Our target was a restriction endonuclease from Archaea, a member of the class of enzymes that cut DNA. The sequence we used may represent just one domain of it.

Target sequence: MDSISLYNPKILKHYKSNSQRARVLSENWCSSEMYCPSCLNEHIIHFPNNEKVKDFFCMNCRNEFQLKSSSKKFGKRVVDGEFNTLMKFLNKNKAPNFLLMHYSNDDWYIKNLFLVPKFFISPSIIEKRNPLKESARRRGWIGCNIIIEGIPDEGKINIIKNEKVINKKTVNKKWKKMFFLNDKNPYTRGWTTDVLKCIEDLSKREFTLKDIYKFKGYLKELHPKNEHIEAKIRQQLQILRDNNILKFKSRGNYSLKHFD

The site combined a helical stretch, carrying P9, K10, L12 and K13, with loops that supplied S3, S5, Y7, D106, D107, W108, Y109 and E163. Facing it was an 87-residue minibinder that made contact through its first and fourth helices.

Starting design: MSEEERKKLLKEFAKDLKLFIKVVKRLSEEQARELRELAKKVESGGKETGESLNDLAEQLRELARKIMKNNPKSGKNALDIYEIYKN

Co-folded model of the target and the binder:
């Protein structure tokens, strides 16, 4: 990755609206500068424009990516496409990885770029929007949001932060650390990621089982069919220990291995 | 080309130069000064000097060659602007 500039005078001359400019400039940048975070292949390849829920793929490892770009810093939610389409891909365990690009339309520099790996995408972070009004062109079309705020920090891997390029081996190391989630179905891995998010929200390195049990109501809202929330929490803590995310200090007492 | 079309192209050329100057962060003080002076000439339509649109575009080409020596990507971007307005 040799540049963080989207600037291209030929593209800017050809496209007049800011939204078309941003889309073409950001896609062009990804095609030329973005590597695969999974396998470190030098390039990702642009799909034809009519592909749904995916923009790029890696020829080496076959990972697929969707690019979201914004001139404003990403907030709690990111607007995505049609809800039933995304859920169909997710249920087949074929959700894409997301690249979230924050750029400036004053100087066309990338301010921030982060990756949400596909194995952090679960039903609990997909919010169904209200249906379009009957007078709208696509009456009955149902959009969705991805609830970025509900994703633990481990699922938000910085590639560019404050105009500074993060070393690609560091990005890949963070990808590999959480790759144990990849083999799980989306509902199962959603439990693990939601419990990890709750742990992070405690904002402390050491915590107790009682600390996590305070989130039972929240976890019930995310997983309404589960009748054994406390047992499920304990199961996720074991999974996180077995994958070196935390350690058991004593019965009911835990420590994160990496805390900042 | 009509005078109205020429004035429109000069206005667009000046706008493109101003954006280029704004986004190119690694110019020498001399290169930046030369680009700003060219942008002023383009804005005035070469009125004070009698320079044509093509004369002004060729001046950008020469500046792009200088930029290319130590900043190949920015030099290429400057040449791309030249290609838009040459002739």
């Amino acid at each position: 990755m040799d540049s963080i500039s989207l600037y291209n005078p030929k593209i800017l001359k050809h496209y007049k609206s800011n939204s078309q400019r941003a889309r073409v400039l950001s896609e062009n940048w990804c095609s030329s500068e973005m590597y695969c975070p999974s396998c470190l292949n030098e390039h990702i390849i642009h799909f034809p424009n009519n592909e749904k829920v995916k923009d790029f793929f890696c020829m080496n490892c076959r990972n697929e990516f969707q690019l979201k770009s914004s001139s404003k810093k990403f907030g709690k939610r990111v607007v995505d496409g049609e809800f039933n389409t995304l859920m169909k891909f997710l249920n087949k365990n074929k959700a894409p990885n997301f690249l979230l690009m924050h750029y400036s339309n004053d100087d066309w520099y990338i301010k921030n770029l982060f990756l949400v790996p596909k194995f952090f995408i679960s039903p609990s972070i997909i919010e169904k929007r209200n249906p379009l009004k009957e007078s709208a062109r696509r009456r009955g079309w149902i959009g969705c949001n991805i609830i970025i705020e509900g994703i633990p920090d481990e699922g938000k891997i910085n590639i560019i932060k404050n105009e500074k390029v993060i070393n690609k081996k560091t990005v890949n190391k963070k990808w590999k650390k959480m790759f144990f989630l990849n083999d799980k179905n989306p509902y199962t891995r959603g439990w693990t990621t939601d419990v990890l998010k709750c742990i992070e929200d405690l904002s402390k390195r050491e915590f107790t089982l009682k600390d996590i049990y305070k989130f039972k109501g929240y976890l019930k809202e995310l997983h309404p069919k589960n009748e054994h929330i406390e047992a499920k929490i304990r199961q996720q803590l074991q999974i996180l220990r077995d994958n070196n995310i935390l350690k058991f200090k004593s019965r009911g007492n835990y420590s994160l291995k990496h805390f900042d | 080309m009509s005078e109205e079309e020429r004035k429109k192209l000069l206005k667009e050329f000046a706008k493109d130069l101003k954006l280029f100057i704004k986004v190119v962060k690694r110019l020498s003080e001399e290169q930046a000064r030369e680009l700003r002076e060219l942008a002023k000439k383009v804005e005035s339509g070469g009125k004070e000097t009698g320079e044509s649109l093509n004369d002004l575009a060729e001046q950008l080409r020469e500046l792009a060659r200088k930029i290319m020596k130590n900043n190949p990507k920015s030099g290429k971007n400057a040449l791309d602007i030249y290609e838009i307005y040459k002739n």

Every structure you will hear about was predicted, and every effect on binding was judged from those models rather than measured. A script chose the mutations, building each candidate on the running best.

We began with K25G+I81L+Y85N, and the predicted consequence was greatly weakened binding. The binder's K25 had formed a salt bridge with target D107 and rested against Y109, its I81 had touched P9, and its Y85 had hydrogen-bonded to K13. The candidate had no reliable placement on the target. With both helices altered at once, we could not single out a cause.

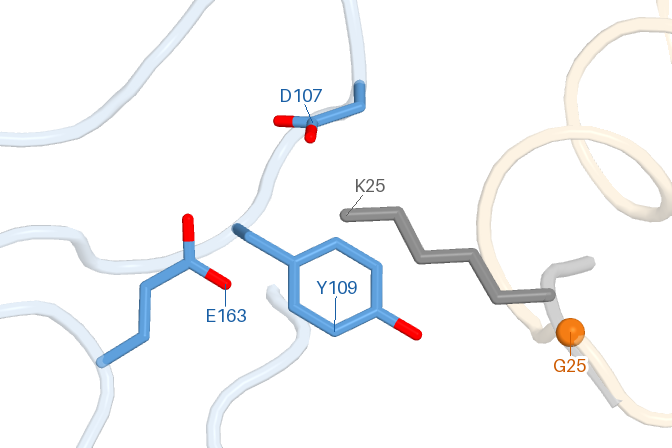
K25G near target D107, Y109 and E163, overlaid on the earlier pose, with the old side chain gray, the new one orange and target residues blue. Dashes in these pictures mark polar contacts in a single prediction; only those that persist from model to model count as bonds in the text.

The T49S+I84W+N87Q candidate, modelled with the target, was seemingly a stronger binder. Binder positions 49 and 87 lay in loops and made no lasting contact before or after. On helix 4, tryptophan leaned on target K13 just as isoleucine had. Its broad ring may have offered more surface, though any of the three mutations could have contributed. This became the running best.

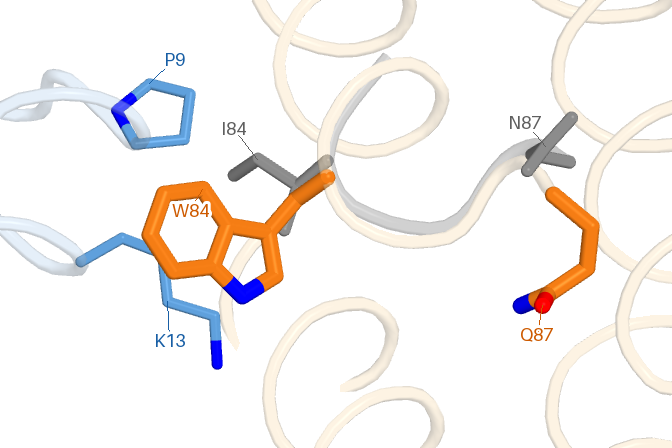
I84W and N87Q, shown with target P9 and K13.

Introduced into that binder, F20D+V23T+Y85R was a major setback for predicted binding. On helix 1, F20 and V23 had both nestled against target Y7, with V23 also touching D107 and making a backbone hydrogen bond to Y109. On helix 4, Y85 had bonded to K13. The model no longer settled on an arrangement. Polar groups beside the Y7 ring, or a positive arginine beside K13, were plausible reasons.

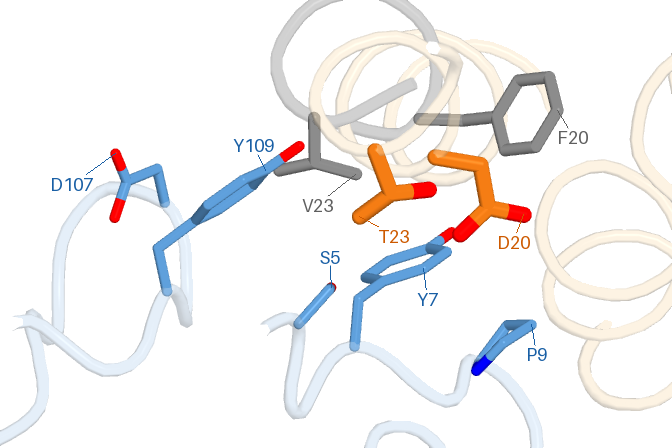
V23T and F20D on the earlier pose, with target Y7, P9, D107 and Y109.

For F20H+K22E+K25N, the expected consequence was much weaker binding. All three sat on helix 1, where F20 had met target Y7, K22 had grazed D106, and K25 had lain against Y109. The docking became uncertain. Histidine is more polar than phenylalanine, and glutamate might have repelled D106, but these effects could not be separated.

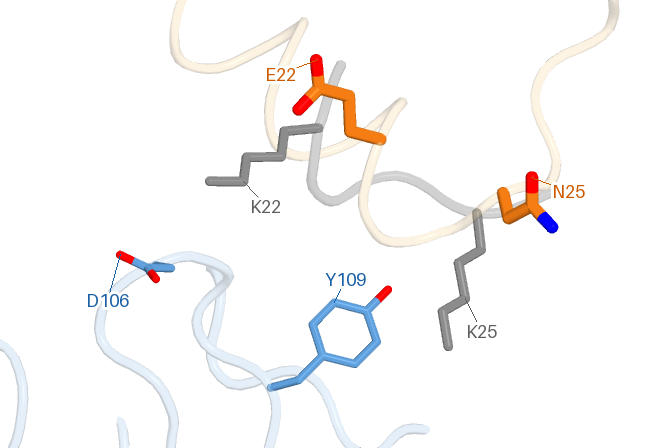
K25N and K22E on the earlier pose, beside target D106 and Y109.

Next, K7R+D16Q+N71A looked like a far weaker binder in the model. Of these binder residues, only D16 on helix 1 had held a steady contact, a salt bridge to target K13. No dependable complex emerged. Losing that negative charge was the natural suspect, although it was never tested alone.

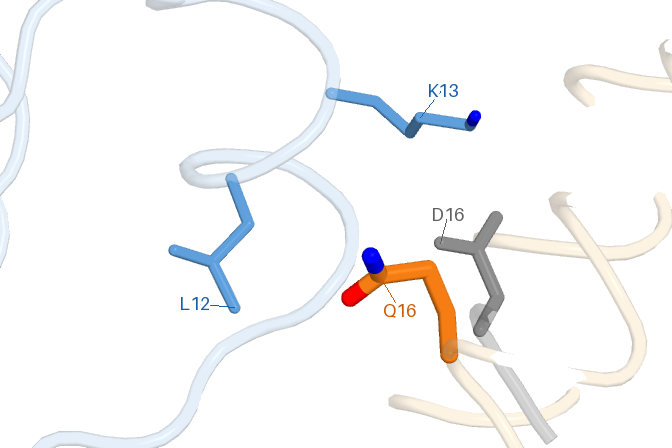
D16Q on the earlier pose, with target L12 and K13.

With E12Q+I81M+Y85F in place, predicted binding suffered a large setback. The binder's E12 and Y85 had held target K13 by a salt bridge and a hydrogen bond, while I81 had sat against P9. This candidate could not be placed with confidence. It had given up both a charge and a hydroxyl around one lysine, besides reshaping the side chain next to the proline.

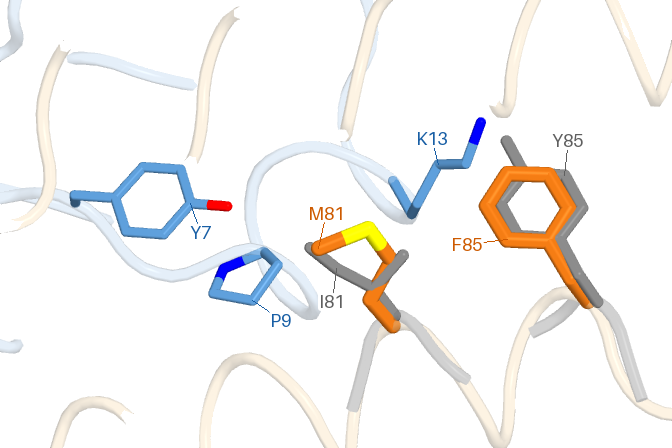
I81M and Y85F on the earlier pose, near target Y7, P9 and K13.

Then came D80Q, whose computed consequence was sharply weakened binding. D80, on binder helix 4, had lain against target K10 and formed a salt bridge with it. Glutamine can hydrogen-bond, but it is longer and uncharged, and with it the binding mode became unclear. We inferred that K10 wanted an acidic partner here.

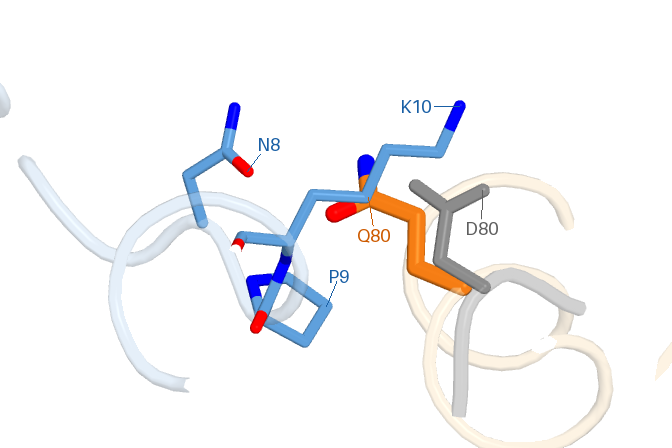
D80Q on the earlier pose, with target N8, P9 and K10.

The Y85F candidate, modelled in complex, appeared to be a much weaker binder. Phenylalanine kept the ring and removed only the hydroxyl that had bonded to target K13, yet no convincing pose remained. That pointed to the hydroxyl itself, which the asparagine, arginine and phenylalanine versions had all lacked.

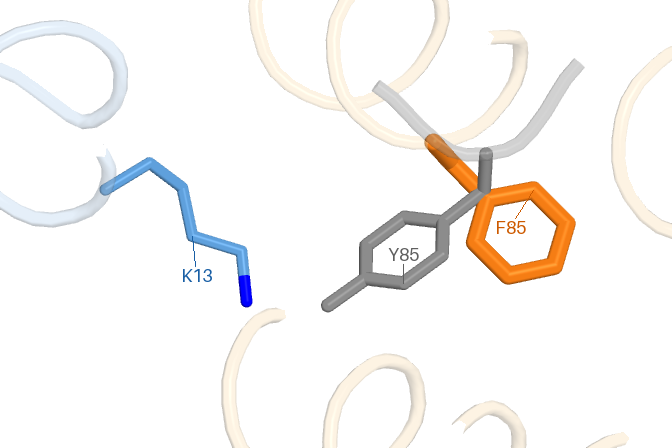
Y85F on the earlier pose, next to target K13.

Introduced on its own, L19V was a setback for predicted binding. On binder helix 1, valine still touched target Y7, as leucine had, so the contacts alone did not explain the decline. The shorter side chain may have filled the space less well, and valine also suits helices less. The running best was unchanged.

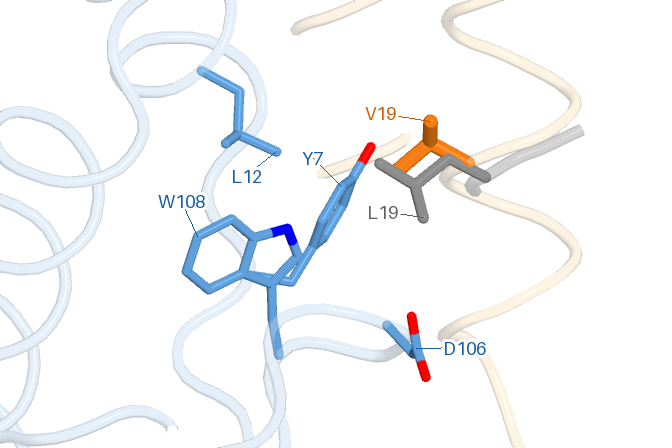
L19V among target Y7, L12, D106 and W108.

For K76Q, the predicted consequence was strengthened binding. K76, on binder helix 4, had sat close to the like-charged target K10, whereas glutamine made no steady contact. Relief of that repulsion was the likely benefit.

Contacts shifted elsewhere too. The binder's R26 gained a salt bridge to D107, K22 settled against D106, and V23 traded D107 for Y109. Meanwhile K25 left Y109, and K73 lost a salt bridge to target E33. We carried K76Q forward in the new running best.

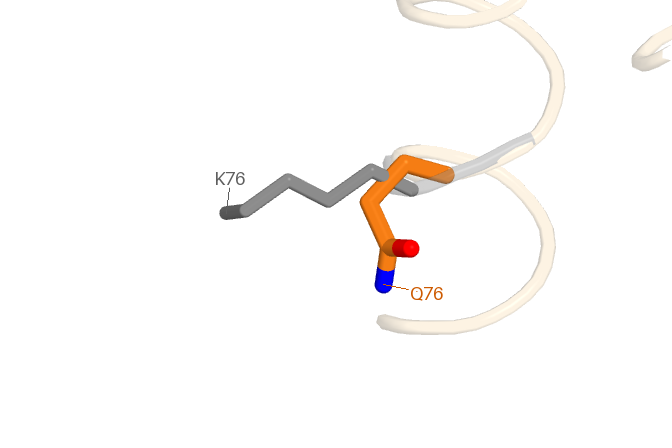
K76Q, with no target residue near enough to be drawn.

In its model, E12H+R26F+D80G seemed a far weaker binder. R26, on helix 1, had by now been bridging target D107 and E163 while lying against Y109. D80 had touched K10, and E12 had only brushed K13. The candidate found no trustworthy fit. Phenylalanine could not pair with the two acids, and glycine offered K10 no side chain, so either may have mattered.

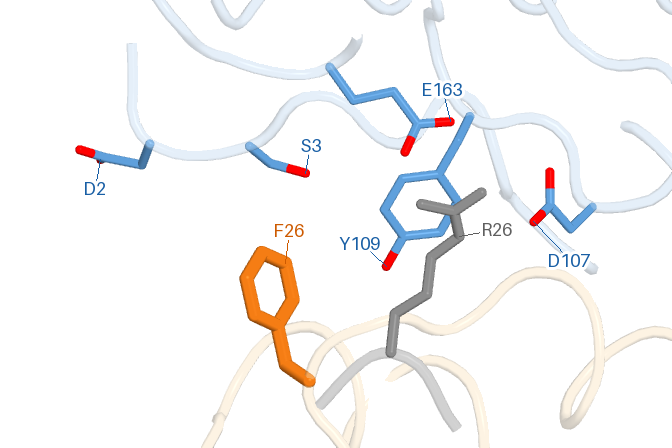
R26F on the earlier pose, with target D107, Y109 and E163.

Put into the running best, the reversion W84I was a setback for computed binding. Tryptophan had spanned target P9, K10 and K13, while isoleucine reached only K13. The binder's R26 also lost D107, Y109 and E163, although V23 regained D107, K25 returned to Y109, and K73 bonded to S3. In this setting the larger ring apparently helped, and we kept it.

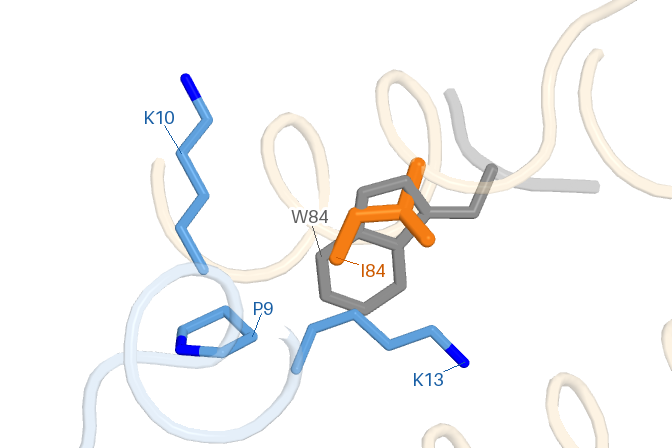
W84I beside target P9, K10 and K13.

The expected consequence of E12Q+L19K+R26K was greatly weakened binding. On helix 1, L19 had rested against target Y7 and W108, R26 had engaged D107, E163 and Y109, and E12 had grazed K13. The placement became unreliable. A charge between two aromatic rings was probably costly, and lysine lacks arginine's broad, flat head, but neither mutation was isolated.

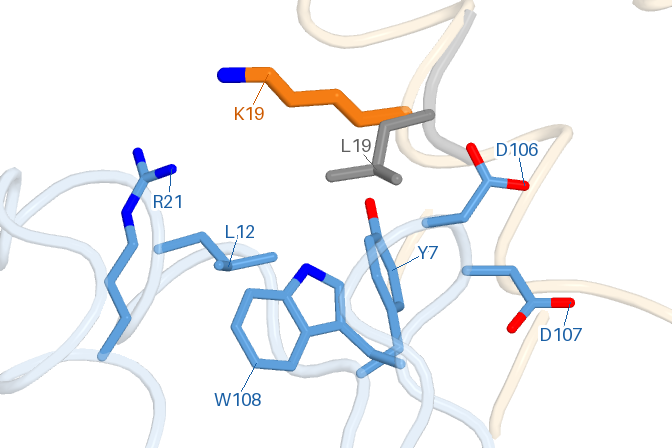
L19K on the earlier pose, near target Y7, D106, D107 and W108.

The L27I+K73E+W84I candidate, modelled with the target, was seemingly a stronger binder. Position 27, on helix 1, only skimmed target Y109 before and after. On helix 4, K73 had loosely touched S3, S5, Y7 and E33, whereas glutamate hydrogen-bonded to S3. Position 84 again shrank to touching only K13, and V23 lost Y109.

Since W84I alone had been unfavorable, the gain presumably came from K73E, L27I or the combination. All three mutations passed into the running best.

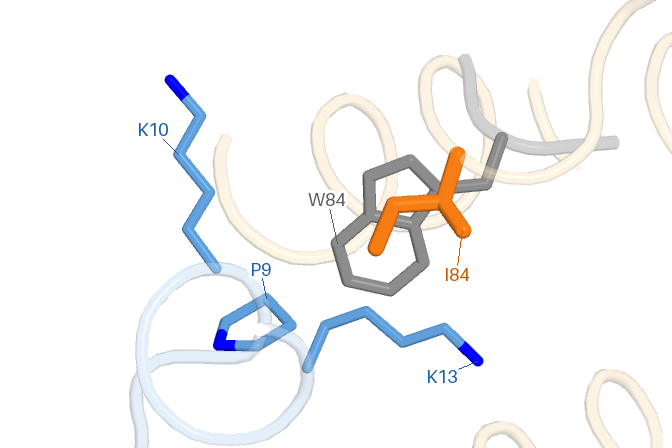
W84I, shown against target P9, K10 and K13.

Introduced into this design, E12S+V23Y+N77W was a severe setback for predicted binding. The binder's E12 had formed a salt bridge with target K13, V23 had touched Y7, and N77 on helix 4 had fitted against Y7 and P9. No well-defined complex resulted. Two bulky rings may have crowded Y7, and the lost charge may have added to the cost.

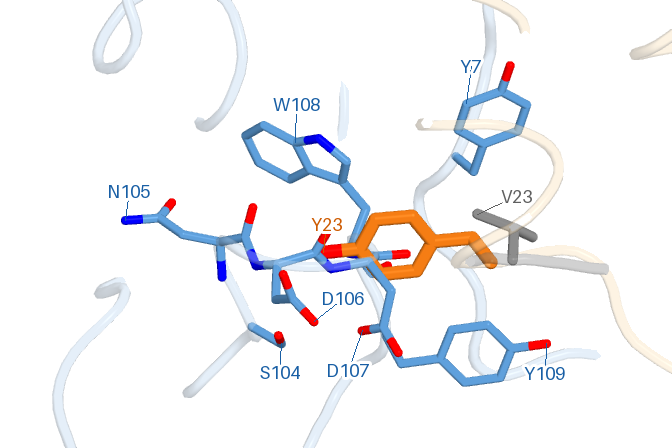
V23Y on the earlier pose, with target Y7 and the stretch from S104 to Y109.

That left the L27I+K73E+W84I candidate as the overall best. It differed from the start by L27I+T49S+K73E+K76Q+N87Q, with position 84 back at isoleucine. It was predicted to bind far better than the starting design, and its modelled interface was confident.

Final design: MSEEERKKLLKEFAKDLKLFIKVVKRISEEQARELRELAKKVESGGKESGESLNDLAEQLRELARKIMKNNPESGQNALDIYEIYKQ

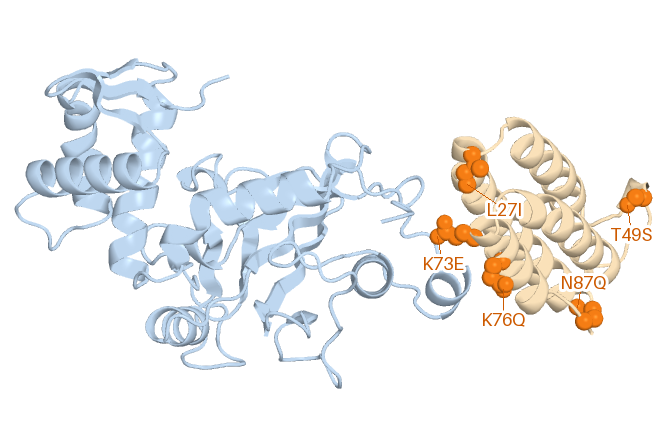
The whole final complex, with the target pale blue, the binder pale orange, and side chains that differ from the start as orange spheres.

So what did this target want? The predictions favored a close-fitting, largely nonpolar surface around target Y7 and P9, built from binder L19, F20, V23, N77 and I81, with leucine preferred to valine at 19. They favored acidic and hydrogen-bonding partners for the target's lysines: D80 for K10, and E12, D16 and Y85 for K13. The evidence was clearest for D80 and the Y85 hydroxyl, each tested alone.

Across the site, the best model placed the binder's positive K22 and R26 against target D106, D107 and E163, with E73 bonded to S3. Position 84 accepted either isoleucine or tryptophan, depending on the rest of the design. The predictions argued against a positive charge at 76 near K10, against removing the lysines' partners and, more tentatively, against adding charge or extra bulk around Y7.